# Fitting a nanobody to a DUF4170 protein from Sphingomonas

A protein surface that mixes oily and polar groups poses an awkward chemical problem. Covering the oily side chains is favorable, but any polar group covered along with them loses its water and needs a new partner. The target here, a DUF4170 domain-containing protein from Sphingomonas, offered such a site: strands bearing leucine, phenylalanine and valine, bordered by loops of mixed character.

The target sequence, possibly one domain of the protein: MSKMHLVFGGRVSDPQTLDFVDLKEVDLVGLFPDYESAEKAWRAAAQRTVDDAEMKYVVVPLHRLLEPELK

The starting binder, a 123-residue nanobody: QVQLQESGGGLVQAGGSLRLSCTASGRTDNVILVGWFRQAPGKDREFVAAIIIRTGIADNAGSVKGRFTISRDNAKNTVYLQMNSLKPEDTAVYYCAALDLVLGTYDGIEDYWGQGTQVTVSS

Co-folded model of the target and the binder:
Amino acid sequence: MSKMHLVFGGRVSDPQTLDFVDLKEVDLVGLFPDYESAEKAWRAAAQRTVDDAEMKYVVVPLHRLLEPELK
Amino acid sequence: QVQLQESGGGLVQAGGSLRLSCTASGRTDNVILVGWFRQAPGKDREFVAAIIIRTGIADNAGSVKGRFTISRDNAKNTVYLQMNSLKPEDTAVYYCAALDLVLGTYDGIEDYWGQGTQVTVSS
Repeated sequence: MSKMHLVFGGRVSDPQTLDFVDLKEVDLVGLFPDYESAEKAWRAAAQRTVDDAEMKYVVVPLHRLLEPELK
Repeated sequence: QVQLQESGGGLVQAGGSLRLSCTASGRTDNVILVGWFRQAPGKDREFVAAIIIRTGIADNAGSVKGRFTISRDNAKNTVYLQMNSLKPEDTAVYYCAALDLVLGTYDGIEDYWGQGTQVTVSS
């Protein structure tokens, strides 16, 4: 069963809340077929921006959207 | 707020084709991804295909690779799922979903879902 992941990131004003400064400048890194490949891409993006503490990247598993909201 | 409307479902014989459409309305400027998901009777909803709206980067679940193609028409705020070589196993309700970036939120994202469209593939 495919578990597609989205990797994206951008400049944030508050890294604890993913408060992106400009949504137009969000870096949409790509779609990846499993967590391992997504994590590798996320790591590469984080390394490319290691000198910029305001840049933050995240991995979003798309299969999470399939689950009922947890209450 | 984003509203999604699916269309194009129906009854088709095995080996046939259908094209699903998902049209977004409302505040769509920050929608980054639209995906297709499906749920067969008695089964969990599963991922089918997704496309990144700004870039056109797309991918499919392995079970439909080579048979289904996701595409976009940003001028119409519409995403398509072209389904070829349909099999009875593809019978399901098909949903589109959009992933929206939201400024100033705790998690930075929200998801929106359409109502679903029935696809039935007869043998």

All structures and binding outcomes described here were computed, not measured. Residues are numbered sequentially along each chain, without an antibody numbering scheme.

In the starting model, the binder's CDR1 and CDR2 loops lay against target residues including L6, L28 and L31. CDR3 reached target F8 and the stretch from T17 to L23, while the framework met target M4, L65 and L66. Each trial altered the best design so far, called the reference, and was compared with it. Substitutions always refer to the binder.

## Trial 1: L103R

L103R, in CDR3, was expected to enhance affinity. Leucine had only packed against target L23. Arginine kept that contact and added hydrogen bonds to the backbone of target F20 and V21, while binder D107 gained a salt bridge with target R64. An oily stem ending in hydrogen-bond donors probably suited this mixed spot. The variant became the reference.

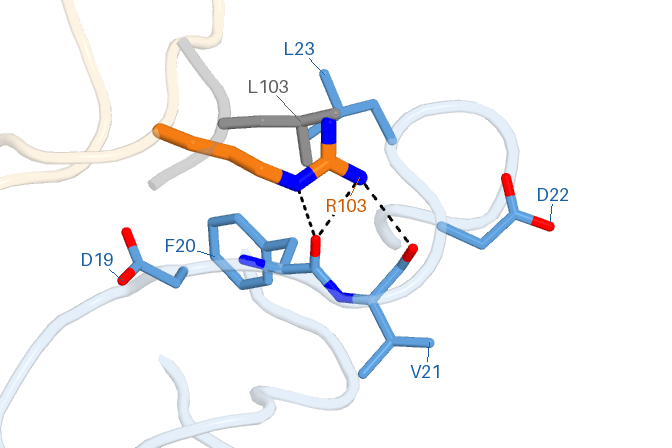
L103R beside target D19, F20, V21 and L23, with the old side chain gray, the new one orange and target residues blue. Only one of the repeated predictions is pictured each time, with dashes for its possible hydrogen bonds; only those that persist from model to model count as bonds in the text.

## Trial 2: I32T and A50V

Together, I32T and A50V were predicted to be severely damaging. In CDR1, I32 had rested on target L28, and in CDR2, A50 had grazed target L31 and L62. The variant had no reliable pose to inspect. Threonine may have been too polar, or valine too bulky, but the two effects could not be separated.

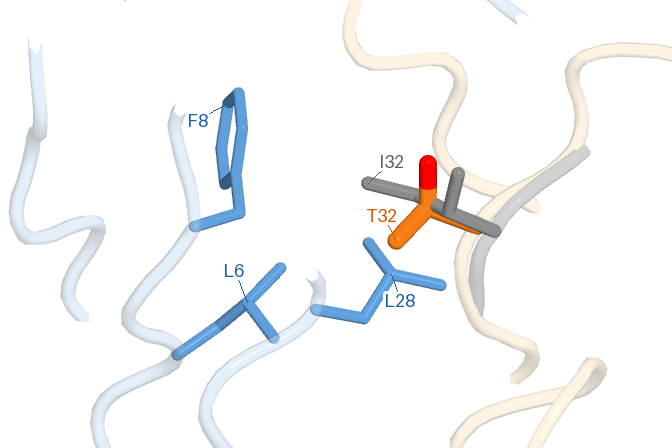
I32T overlaid on the reference's pose, with target L6, F8 and L28.

## Trial 3: Y106E and D111W

The CDR3 pair Y106E and D111W was predicted to stabilize the complex. Y106 had only brushed target L18, whereas E106 formed a backbone-to-backbone hydrogen bond with it. W111 gave up aspartate's salt bridge to target K71 but packed on target L62 as well as L65, a plausible fit for a broad ring.

Elsewhere, binder R103 gained a salt bridge with target D19, while binder R54 lost its contacts with target K24. Neither substitution could be credited alone, and both were carried into the new reference.

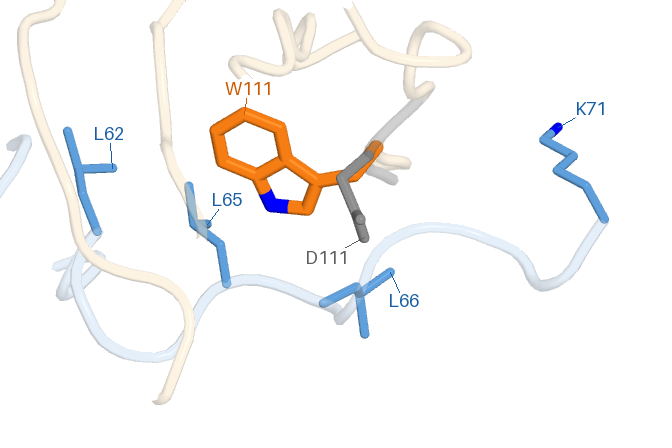
D111W with target L62, L65, L66 and K71.

## Trial 4: L33R and G108I

With L33R and G108I, the nanobody was far less likely to bind, by the model. L33 in CDR1 had packed on target L6, and G108 in CDR3 had lightly touched target L18. No dependable pose emerged. A charge among leucines could explain the loss, as could bulk where glycine had been.

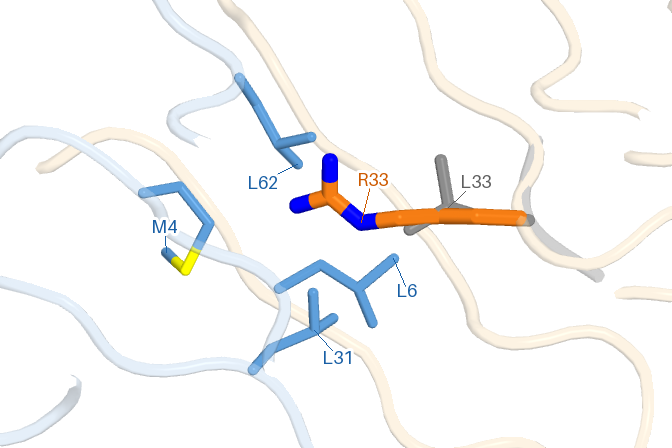
L33R overlaid on the reference's pose, with target M4, L6, L31 and L62.

## Trial 5: R103T and I109P

Combining R103T with I109P was expected to reduce affinity sharply. Threonine made only glancing contact with target D19, F20 and L23, losing arginine's salt bridge and backbone hydrogen bonds. P109 packed on target F8 as isoleucine had, but the bond between binder E106 and target L18 disappeared. The short threonine was a likely contributor, though proline may also have distorted CDR3.

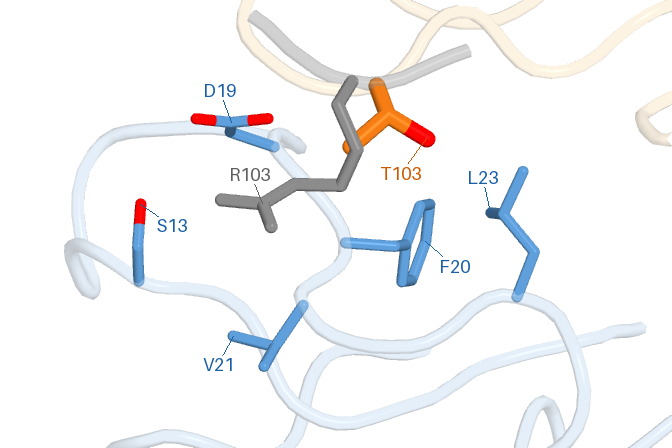
R103T with target D19, F20, V21 and L23.

## Trial 6: I57T and T105S

I57T and T105S were predicted to be tolerated, with little net change. In CDR2, position 57 went from packing on target L31 to merely brushing it. In CDR3, position 105 stayed at the fringe, near target L18 and D19. Neither side chain appeared essential, and the reference stayed as it was.

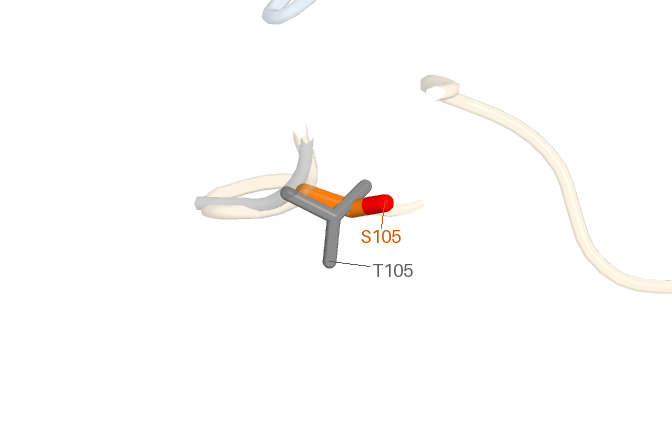
T105S, with no target residue close enough to be drawn.

## Trial 7: D59L and R103K

D59L with R103K was predicted to destabilize the complex greatly. In CDR2, L59 kept aspartate's contacts with target M4 and L31 and added target F32 and P33. K103 retained the backbone hydrogen bonds but lost the salt bridge to target D19 and the packing on F20 and V21. The wider contact at position 59 did not rescue the pair.

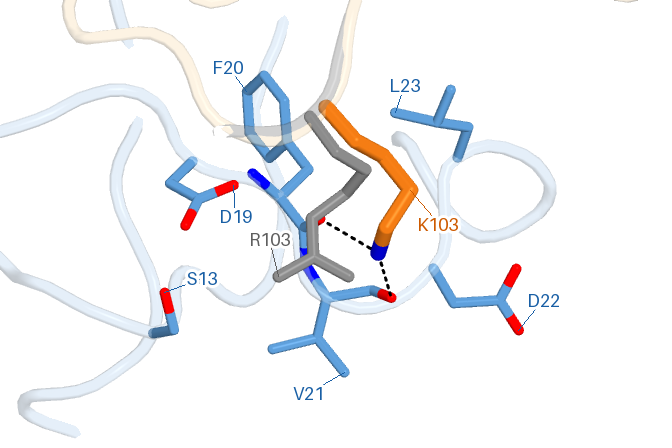
R103K with target D19, F20, V21 and L23.

## Trial 8: I52M

On its own, I52M in CDR2 was predicted to be highly damaging. Methionine touched the same target residues as isoleucine: L6, L28, G30 and L31. Binder I32 lost its contact with target F8, but otherwise the contacts explained little. Perhaps the stiff, branched isoleucine fitted the strands better than a flexible chain.

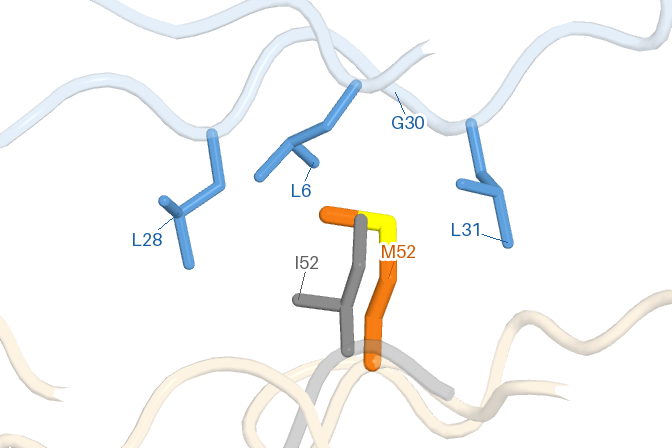
I52M with target L6, L28, G30 and L31.

## Trial 9: R103L and E106S

A large drop in affinity was expected from R103L with E106S. Leucine kept only the packing on target L23. S106 preserved the backbone bond to target L18 and added contact with target T17, so suspicion fell mainly on the polar contacts lost at position 103.

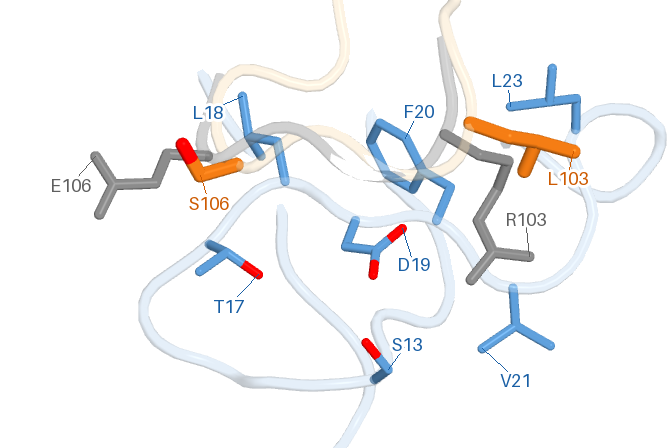
R103L and E106S with target T17, L18, D19, F20, V21 and L23.

## Trial 10: R103W

R103W made binding much less likely, by the model. The variant could not be placed on the target with confidence. Tryptophan is large and can donate a hydrogen bond, but its rigid, neutral ring presumably could not replace arginine against target D19 and the neighboring backbone.

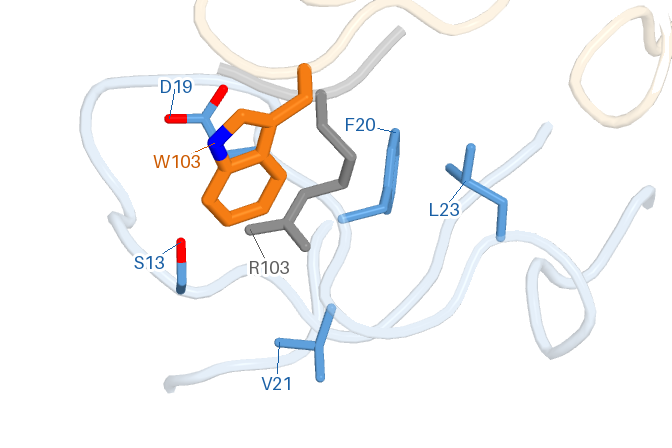
R103W with target D19, F20, V21 and L23.

## Trial 11: L33I

The conservative substitution L33I was predicted to destabilize the complex severely. Isoleucine still packed on target L6 and also reached L31. However, binder I32, F47 and I52 lost contact with target F8, L62 and L6, respectively. Moving the branch point toward the backbone may have unsettled the surrounding hydrophobic cluster.

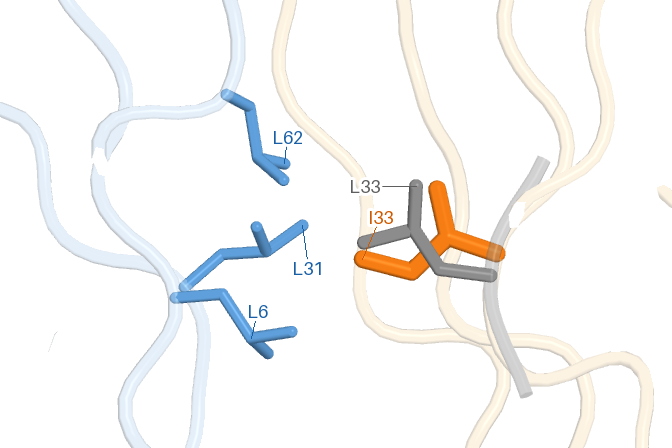
L33I with target L6, L31 and L62.

## Trial 12: L33Q and G108R

Heavy damage was predicted for L33Q with G108R. No trustworthy pose showed what became of the old contacts with target L6 and L18. Glutamine may have been too polar for leucine's place, but, as in trial 4, the simultaneous loss of glycine left the cause open.

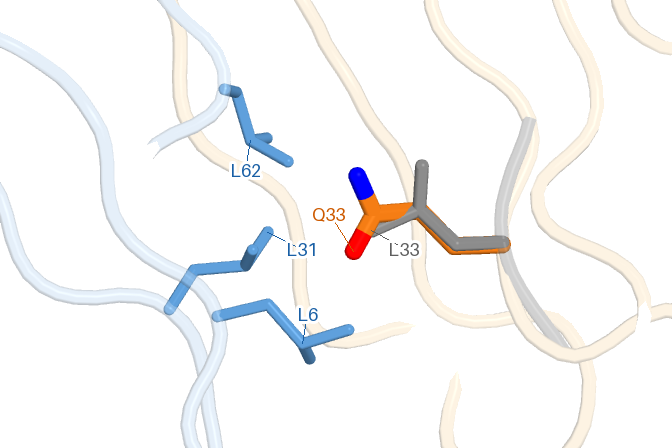
L33Q overlaid on the reference's pose, with target L6, L31 and L62.

## Trial 13: R103L

Restoring the original leucine with R103L alone was expected to reduce affinity greatly. Packing on target L23 survived, but the salt bridge to target D19 and all contact with F20 and V21 were lost. This substitution was therefore enough to produce a decline like that of trial 9.

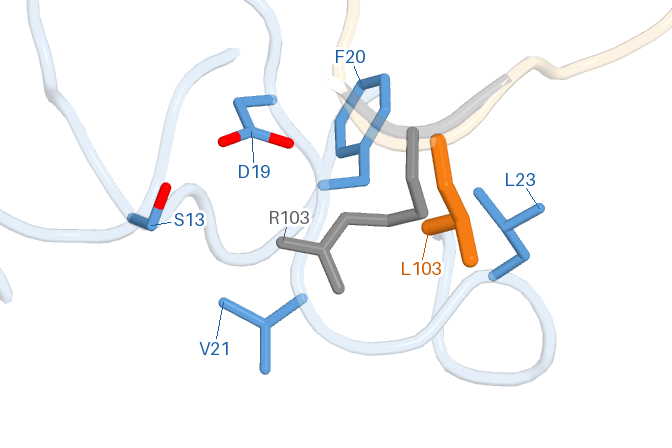
R103L with target D19, F20, V21 and L23.

## Trial 14: R103K

R103K alone left the nanobody less likely to bind, by the model. Lysine kept the salt bridge to target D19, the hydrogen bond to F20 and the packing on L23. It lost the bond to target V21 and the packing on F20 and V21. Charge apparently did only part of the job of arginine's broad, flat tip. The steeper decline in trial 7 suggested that D59L had added harm there.

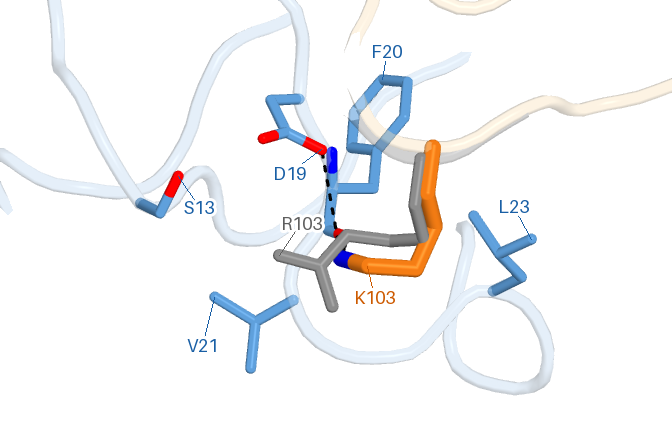
R103K with target D19, F20, V21 and L23.

## Trial 15: D100S and T105S

D100S with T105S was predicted to be damaging. Neither aspartate nor serine at position 100 touched the target steadily, and position 105 remained peripheral. Even so, binder R103 lost its bond to target V21, and binder I32 lost contact with target F8. Since T105S had been tolerated in trial 6, D100 may have helped shape CDR3, although it was never changed alone.

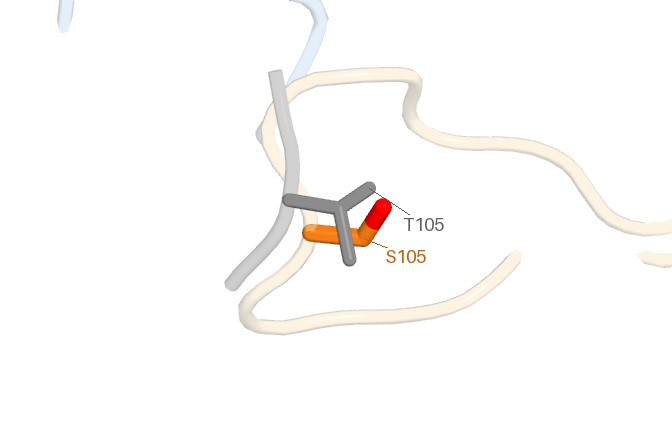
T105S, shown without target residues because none lies close enough.

## Trial 16: I109R

I109R, in CDR3, was predicted to be advantageous. Arginine packed on target F8 just as isoleucine had, so the contacts did not explain the gain. Arginine can lie against an aromatic ring and interact with it through its positive charge, which is one possible reason. This variant became the reference.

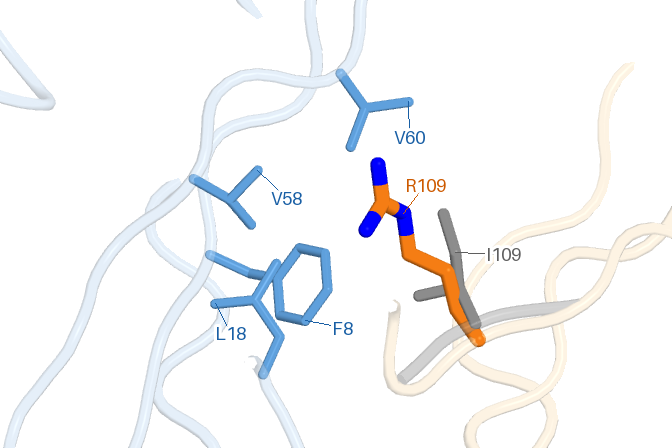
I109R with target F8, L18, V58 and V60.

## Trial 17: E106Q

E106Q was expected to leave affinity about the same. Glutamine kept the backbone bond to target L18 and added a hydrogen bond to the backbone of target Q16, while binder W113 lost contact with target P68. The negative charge seemed dispensable here. The reference retained glutamate.

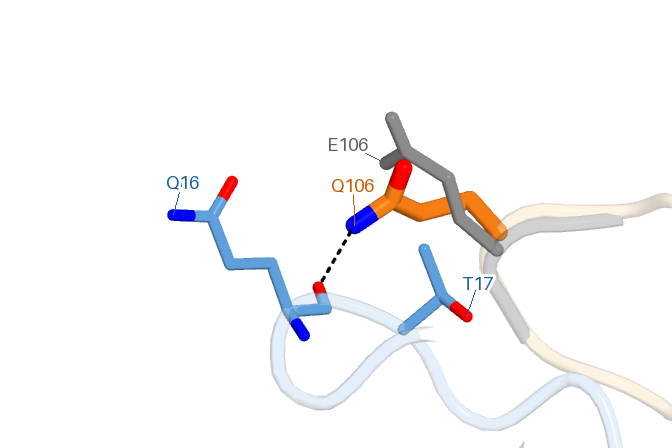
E106Q with target Q16 and T17.

## Trial 18: I52Q

The model predicted that I52Q would strongly destabilize the complex. Glutamine held on to target L28 but lost L6, G30 and L31, and binder R54 also slipped off target L28. A polar amide probably suited this oily patch poorly. Because methionine had also fared badly, shape seemed to matter as well as hydrophobicity.

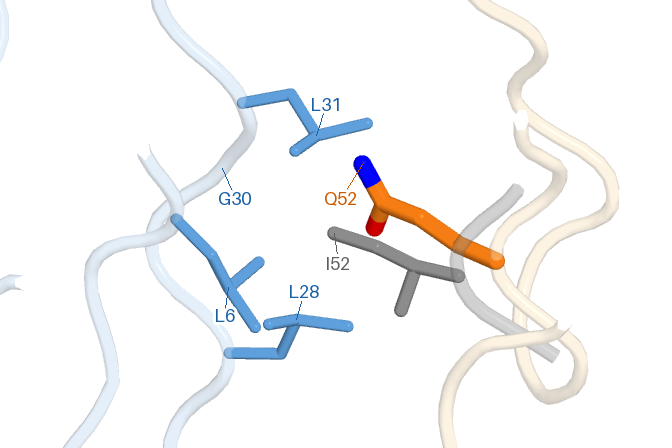
I52Q with target L6, L28, G30 and L31.

## Trial 19: R54Y

R54Y, in CDR2, was expected to weaken binding substantially. Arginine had hydrogen-bonded to the backbone of target L23 and packed on L28, whereas tyrosine packed only on target K24. CDR3 contacts shifted too: binder R103 lost its packing on target F20 and L23, and E106 lost its bond to target L18. The ring apparently could not fill arginine's dual role.

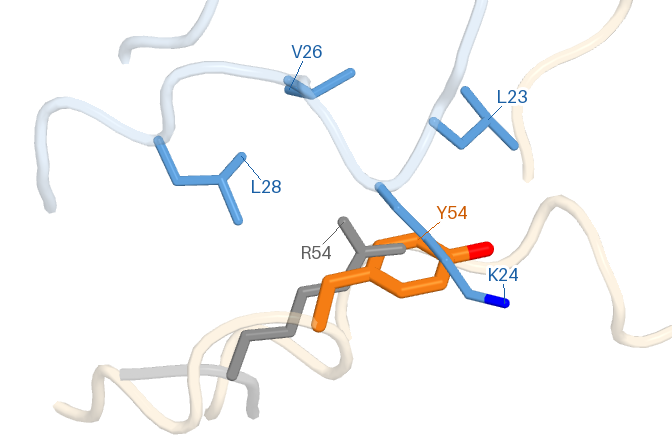
R54Y with target L23, K24, V26 and L28.

## What the target wants from a binder

The best design came from trial 16 and carried L103R, Y106E, I109R and D111W, all in CDR3. Its interface was modelled with confidence, and it was far more likely to bind than the starting nanobody, by the model.

The final sequence: QVQLQESGGGLVQAGGSLRLSCTASGRTDNVILVGWFRQAPGKDREFVAAIIIRTGIADNAGSVKGRFTISRDNAKNTVYLQMNSLKPEDTAVYYCAALDLVRGTEDGREWYWGQGTQVTVSS

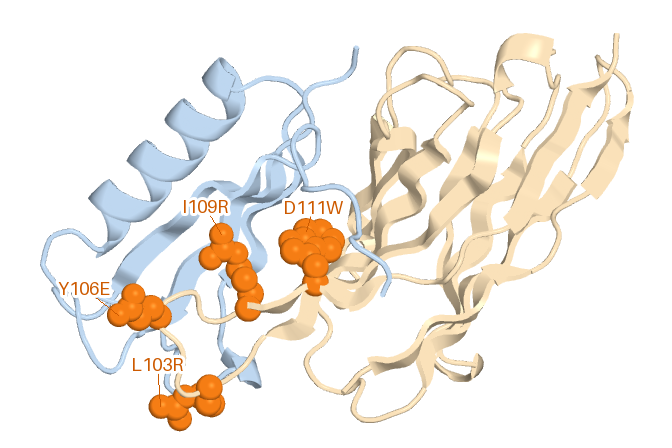
The final complex, with the target pale blue, the binder pale orange and the side chains that differ from the start as orange spheres.

On the target's strands, the predictions favored hydrophobic side chains of a particular shape: binder L33 against target L6, and binder I52 against target L6, L28, G30 and L31. Even similar oily replacements were predicted to be very costly. Binder I32 and L101 also covered this region, and arginine was preferred to isoleucine at position 109, against target F8.

Along the target stretch from D19 to L23, the predictions favored arginines that both packed and bonded to the backbone. Binder R103 served target D19, F20 and V21, and binder R54 served target L23. Binder W111 covered target L62 and L65, though its benefit was seen only together with Y106E. Position 106 bonded through its backbone and accepted glutamate or glutamine, while positions 57 and 105 tolerated smaller residues.

The predictions argued against replacing R103, even with lysine, against tyrosine at position 54, and against reshaping the side chains at 33 and 52 or making them polar. Paired substitutions also suggested caution at I32, A50, D59, D100 and G108, whose individual roles remained unresolved.